Mutating a nanobody against a DUF2383 domain

A tryptophan stood out on the helical face of the target, a bacterial DUF2383 domain-containing protein, with a methionine nearby and charged side chains around it. The binder was a nanobody of 126 residues. All structures and outcomes here came from prediction, and no affinity was measured.

Target sequence: MQTTDVSQLNSLLRGEMSAIETYRQALEKIGDEGGFGVEELRALQRDHRDAADALWHHIEQHGGEPSKGSGAWGTFAKAIEGTAKLFGDTAALKALKEGEEHGLKDYEDALGNSNLPADCIALIRSLSSRQREHILALDRLMERLPAPAAR

Starting nanobody: QVQLVESGGGLVQAGDSLRLSCAASGRTDDIFKMAWFRQAPGKEREFVAAIRWRFGTTYYADSVRGRFTISKDNAKNTVNLRMNSLKSEDTAIYYCAADTEFDGDGVDEESKYDYWGQGTQVTVSS

Numbering ran sequentially along each chain, without an antibody scheme. The tryptophan was target W56, on a helical stretch that also carried R46, R49, D50, A52, D53, A54, H57 and E60. Target L13, M17 and I20 were helical too, and P66 to K68 lay in a loop. A script chose the mutations, and each mutant was built on and compared with the working design, the best one so far. Mutated positions always belong to the nanobody.

The first mutant was F102L+D103S, in CDR3. F102 had rested against target M17, A52, D53 and W56, while D103 only grazed K68. The predicted outcome was a large loss of affinity, and the starting design was retained. The mutant could not be placed reliably on the target. Leucine may have been a poor substitute for a broad ring beside W56, although the lost aspartate could also have mattered.

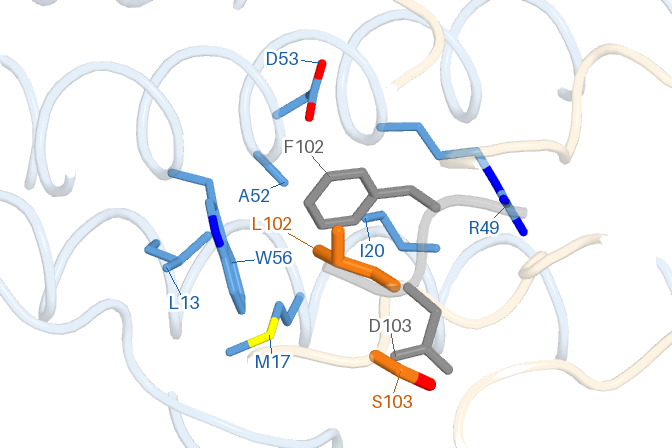
F102L+D103S near target M17, A52, D53 and W56, with old side chains gray, new ones orange and target residues blue. These views use one predicted model apiece and draw its polar contacts as dashes; the description keeps to bonds found in a majority of the models.

F32Y+F55Y added a hydroxyl to each of two rings. F32 in CDR1 had lain against target R49 and D53, and F55 in CDR2 against D53, A54 and H57. By prediction, this mutant may well bind more tightly than the start, and it became the working design. Y32 kept the old contacts and reached target D50 with a hydrogen bond, while Y55 had the same neighbours as before. Tyrosine offers both a flat ring and a donor for a carboxylate, so the bond to D50 was a plausible source of the gain, though neither mutation was tested singly.

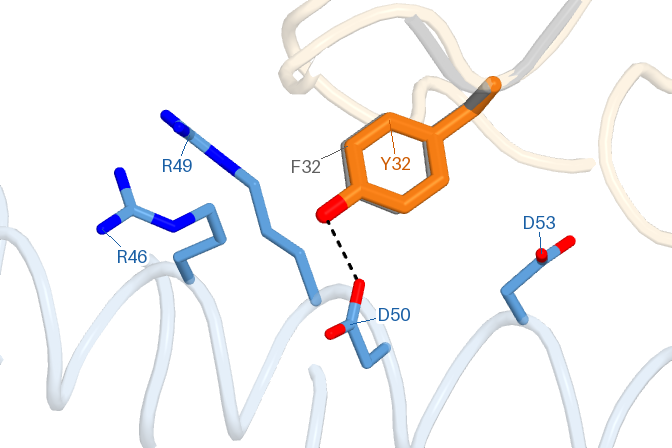
F32Y among target R46, R49, D50 and D53.

Next came Y32F+E101D. Y32 had been bonded to target D50, and E101 in CDR3 now only brushed R49. With these mutations the modelled complex formed far less readily, and both were dropped. F32 still touched R49 and D53 but lost D50, and D101 made a salt bridge with R49. The new ion pair evidently did not compensate, and the missing hydroxyl alone did not clearly explain so large a fall.

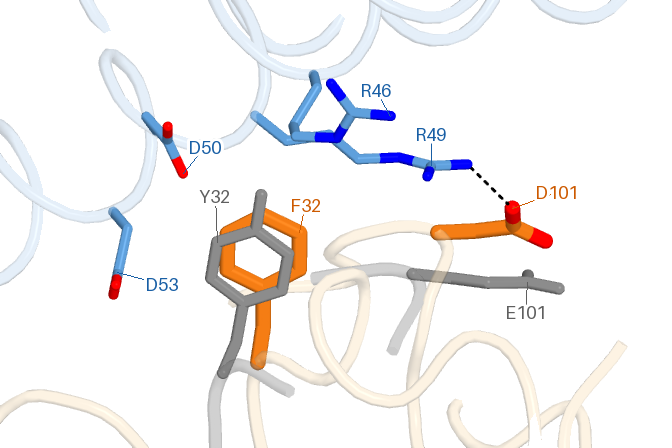
Y32F+E101D beside target R46, R49, D50 and D53.

Y32D+G104D replaced the tyrosine lying over target R49, D50 and D53, along with a CDR3 glycine at the edge of W56. The prediction was a steep drop in affinity, so the working design stood. No dependable binding geometry emerged. An aspartate at 32 would have faced two target carboxylates with no ring to cover them, and losing the glycine may also have strained the loop.

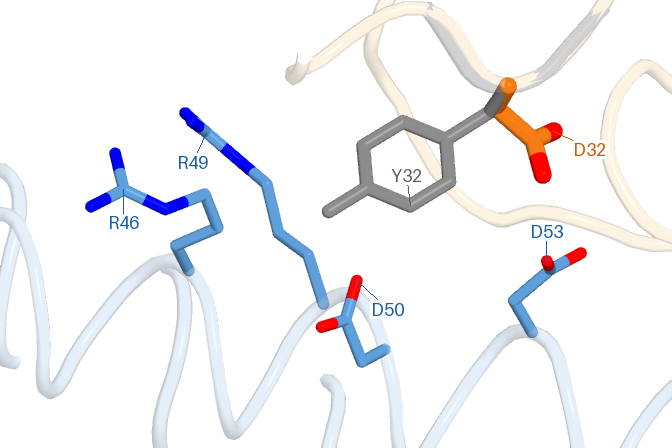
Y32D, overlaid on the working design's pose, with target R46, R49, D50 and D53.

Y55K+G104R introduced two positive charges. Y55 had covered target D53, A54 and H57, and G104 had been in marginal contact with W56. This mutant was expected to bind much less tightly and was set aside. Its position on the target was uncertain. Lysine might seem suited to an acidic neighbourhood, but it probably could not replace a ring spread over alanine and histidine, and arginine at 104 may have crowded the loop.

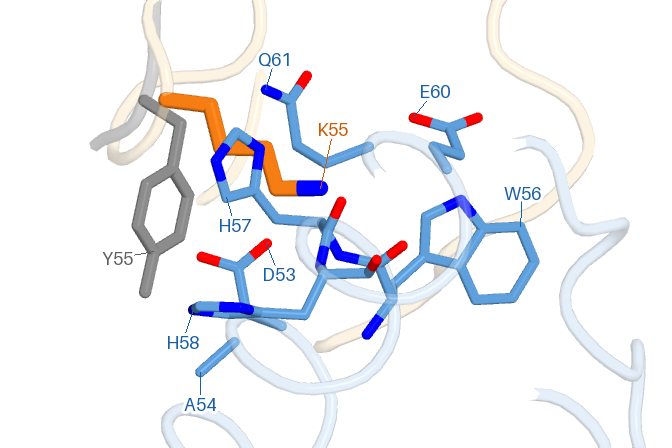
Y55K, overlaid on the working design's pose, near target D53, A54, H57 and E60.

In D30K+F102E, the CDR1 residue D30 had formed a salt bridge with target R46, and F102, in the working design, had sat against R49, A52, D53 and W56. After the change the complex formed far less readily in the model, and nothing was carried forward. There was no trustworthy structure to inspect. Both mutations risked repulsion, with lysine near R46 and glutamate near D53, and the second also put a charge against a partly nonpolar surface.

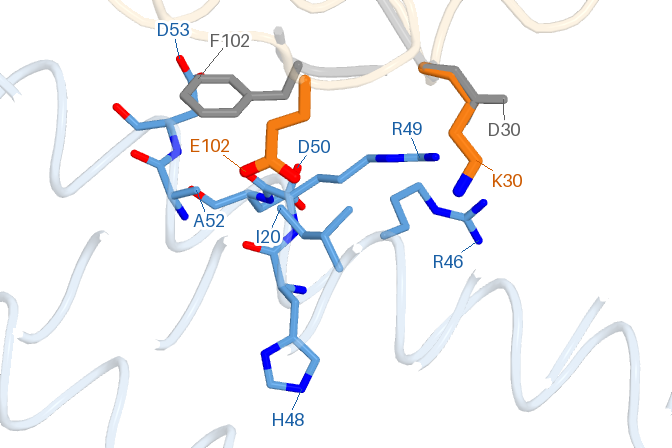
D30K+F102E, overlaid on the working design's pose, near target R46, R49, A52 and D53.

D30N+Y55K neutralized the partner of target R46 and again replaced the ring over D53, A54 and H57. Predicted affinity fell sharply, leaving the working design unchanged. The model did not settle on a placement. Y55K had now appeared in two such mutants with different companions, which pointed toward the loss of that ring without proving it.

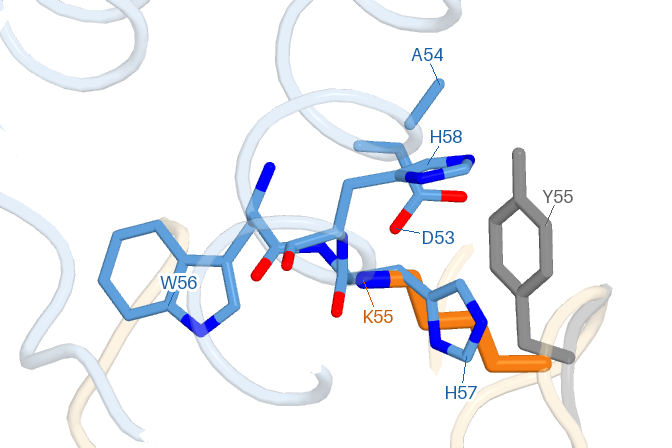
Y55K, overlaid on the working design's pose, with target D53, A54, W56 and H57.

T100E+E101F altered adjacent CDR3 residues that had each made only slight contact with target R49. The computation suggested weaker binding, and the pair was not kept. E100 still only skimmed R49, F101 lightly touched I20 and R49, and binder D30 gained a salt bridge with R49. The new ring seemed to find little to lie against, but the contacts did not account for the loss.

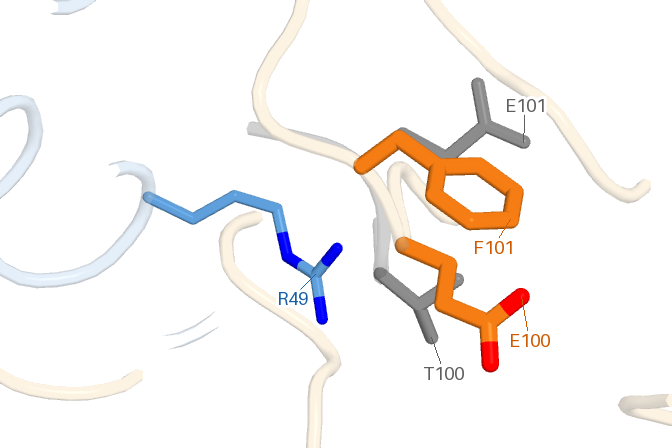
T100E+E101F next to target R49.

Y32L+D105L followed. Y32 had spanned target R49, D50 and D53, and D105 in CDR3 had leaned on W56 and K68, forming a salt bridge with the lysine. The modelled complex formed less readily, and the working design stayed. L32 touched only R49, whereas L105 met M17, W56, P66 and K68. Elsewhere, binder D30 paired with target R49, and binder R52 bonded to the side chain and backbone of target D53. The shrunken contact at 32 was the likelier cost, since leucine at 105 had found nonpolar company.

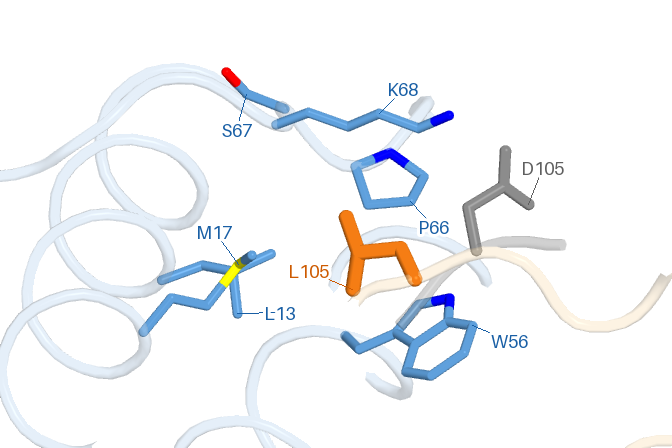
D105L among target M17, W56, P66 and K68.

D30L+Y59A removed the side chains behind two polar links, the salt bridge from D30 to target R46 and the hydrogen bond from Y59 in CDR2 to target E60. The predicted outcome was about no change in affinity, and the mutant was not adopted. L30 was only just in reach of R46, and A59 had no lasting contact. Both links lay at the ends of the site, where competition from water may have made them worth little.

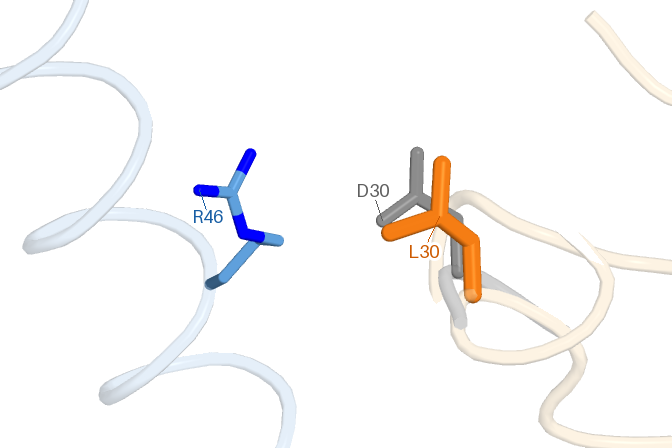
D30L beside target R46.

E101D+F102K shortened the glutamate near target R49 and replaced the ring against R49, A52, D53 and W56. This mutant was predicted to bind far less tightly and was discarded. It yielded no credible docked structure. Leucine, glutamate and lysine at 102 had all accompanied large losses, consistent with a need for an aromatic ring, although E101D had also featured in an earlier large loss.

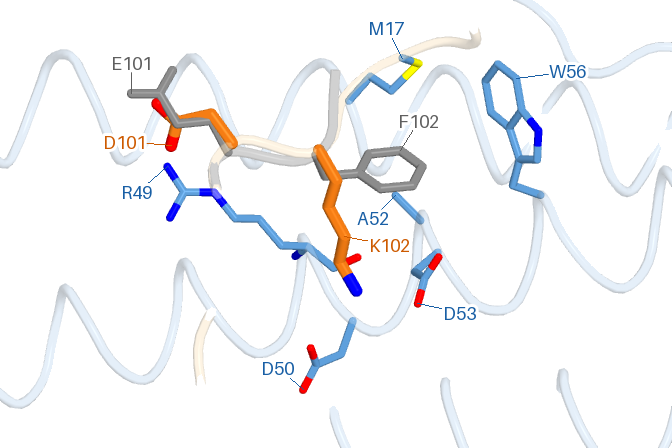
E101D+F102K, overlaid on the working design's pose, near target M17, R49, D53 and W56.

Y55N+D105G trimmed the tyrosine on target D53, A54 and H57 and the aspartate on W56 and K68. In the prediction the complex formed much less readily, so neither mutation was kept. The nanobody's placement was unresolved. Smaller residues would have given up surface in two loops at once, and glycine may have loosened CDR3.

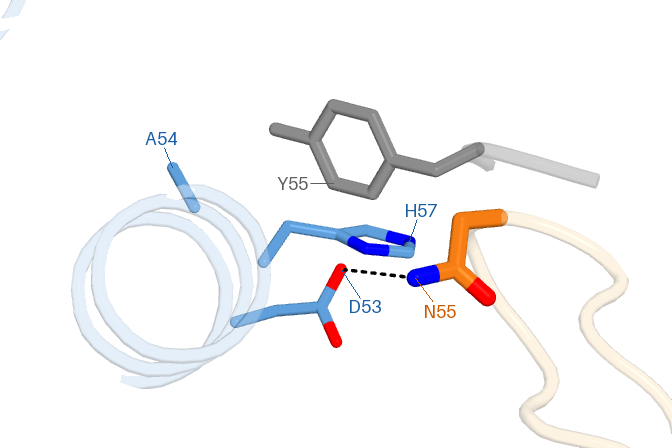
Y55N facing target D53, A54 and H57.

F102W+D105Y enlarged the ring beside target R49, A52, D53 and W56 and replaced the aspartate paired with K68. Predicted affinity was essentially unchanged, and the working design remained. W102 additionally reached L13, M17 and I20 and hydrogen-bonded to D53. Y105 lay against M17, W56 and K68 and bonded to the K68 backbone. The site apparently had room for a larger aromatic at 102, but the contacts did not explain why the wider coverage brought no gain.

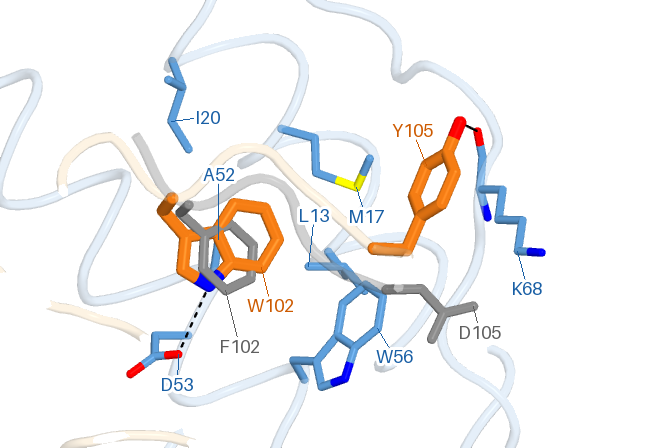
F102W+D105Y among target L13, M17, I20, D53, W56 and K68.

E101Q+D105L removed two negative charges, one in glancing contact with target R49 and the other against W56 and salt-bridged to K68. This mutant was expected to bind more tightly, and it became the working design. Q101 hydrogen-bonded to R49, including through a backbone contact, and L105 nestled against M17, W56 and P66. Binder R52 gained salt bridges with target D53 and E60 and a bond to the D53 backbone. Leucine probably suited this nonpolar patch better than aspartate did. D105L had also been in a weaker mutant, alongside Y32L, so its own share remained uncertain.

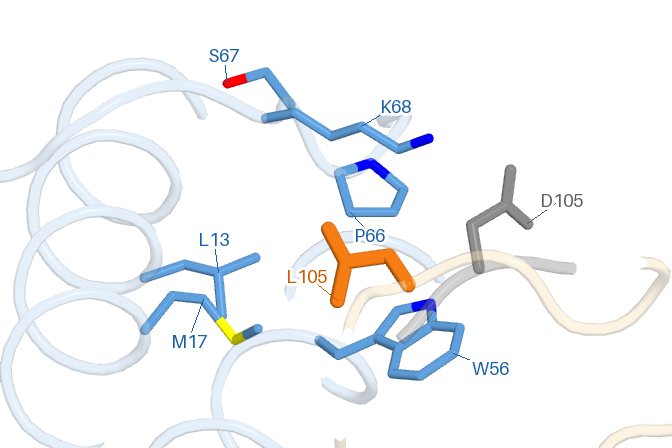
D105L with target M17, W56, P66 and K68.

Y32F+Y55F restored both original phenylalanines. Y32 had been bonded to target D50, and Y55 had lain over D53, A54 and H57. The modelled complex formed less readily, and the tyrosines were retained. F32 lost D50, F55 kept its neighbours, and binder R54 exchanged a salt bridge with target D50 for a bond to its backbone. This mirrored the earlier gain and again suggested that engaging the D50 side chain mattered.

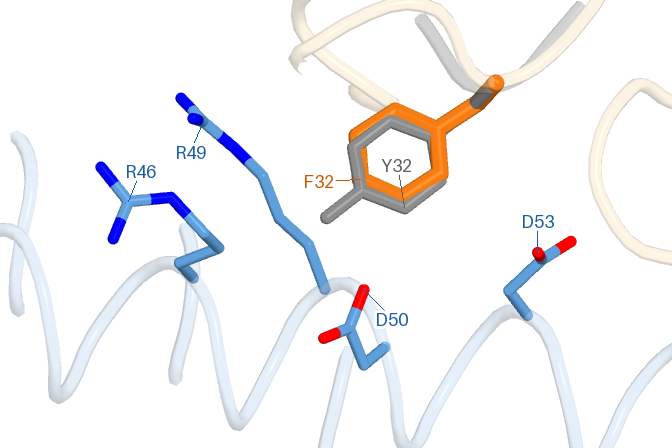
Y32F near target R46, R49, D50 and D53.

Y32F+Y59H changed the tyrosines hydrogen-bonded to target D50 and E60. The prediction was a loss of affinity, and the working design was kept. F32 touched only R49 and D53, and H59 scarcely reached E60. Because Y59A had been tolerated alongside D30L, the hydroxyl at 32 was the more probable cause.

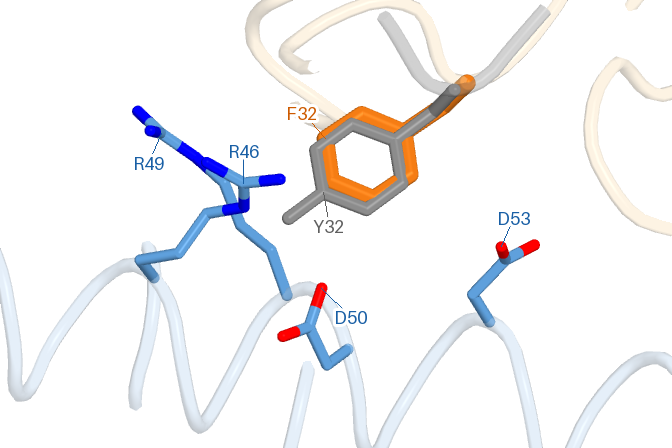
Y32F shown with target R46, R49, D50 and D53.

The best design overall carried F32Y+F55Y+E101Q+D105L. It was predicted to bind far better than the start, with a confidently modelled interface.

Final nanobody: QVQLVESGGGLVQAGDSLRLSCAASGRTDDIYKMAWFRQAPGKEREFVAAIRWRYGTTYYADSVRGRFTISKDNAKNTVNLRMNSLKSEDTAIYYCAADTQFDGLGVDEESKYDYWGQGTQVTVSS

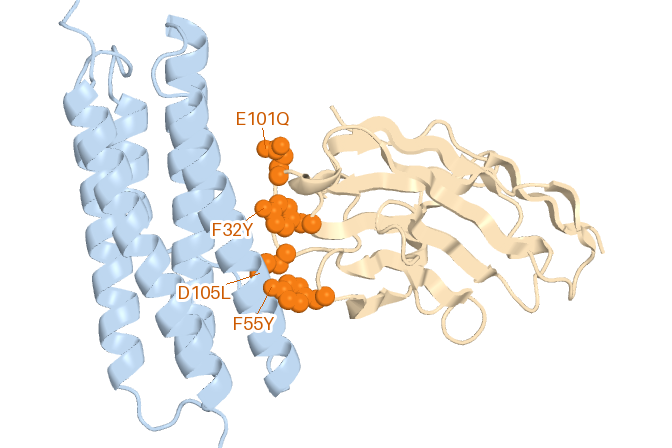
The final complex, with the target pale blue, the nanobody pale orange and the side chains that differ from the start as orange spheres.

For this target, the predictions favored three aromatic residues on the binder: tyrosine at 32 to lie on R49 and D53 and bond to D50, a ring at 55 over A54 and H57, and phenylalanine or tryptophan at 102 beside A52 and W56. They also favored, as a pair, neutral glutamine at 101 facing R49 and leucine at 105 against M17, W56 and P66. In the final model, binder R52 and R54 met target D53, E60 and D50, binder V107 touched W56, and binder E109 paired with K68, though none of these positions was mutated. The outer links from 30 and 59 appeared dispensable. The predictions argued against removing the hydroxyl at 32, putting charged or smaller nonaromatic residues at any of the three ring positions, and, less certainly, replacing G104 with a charged residue or shortening 101 to aspartate.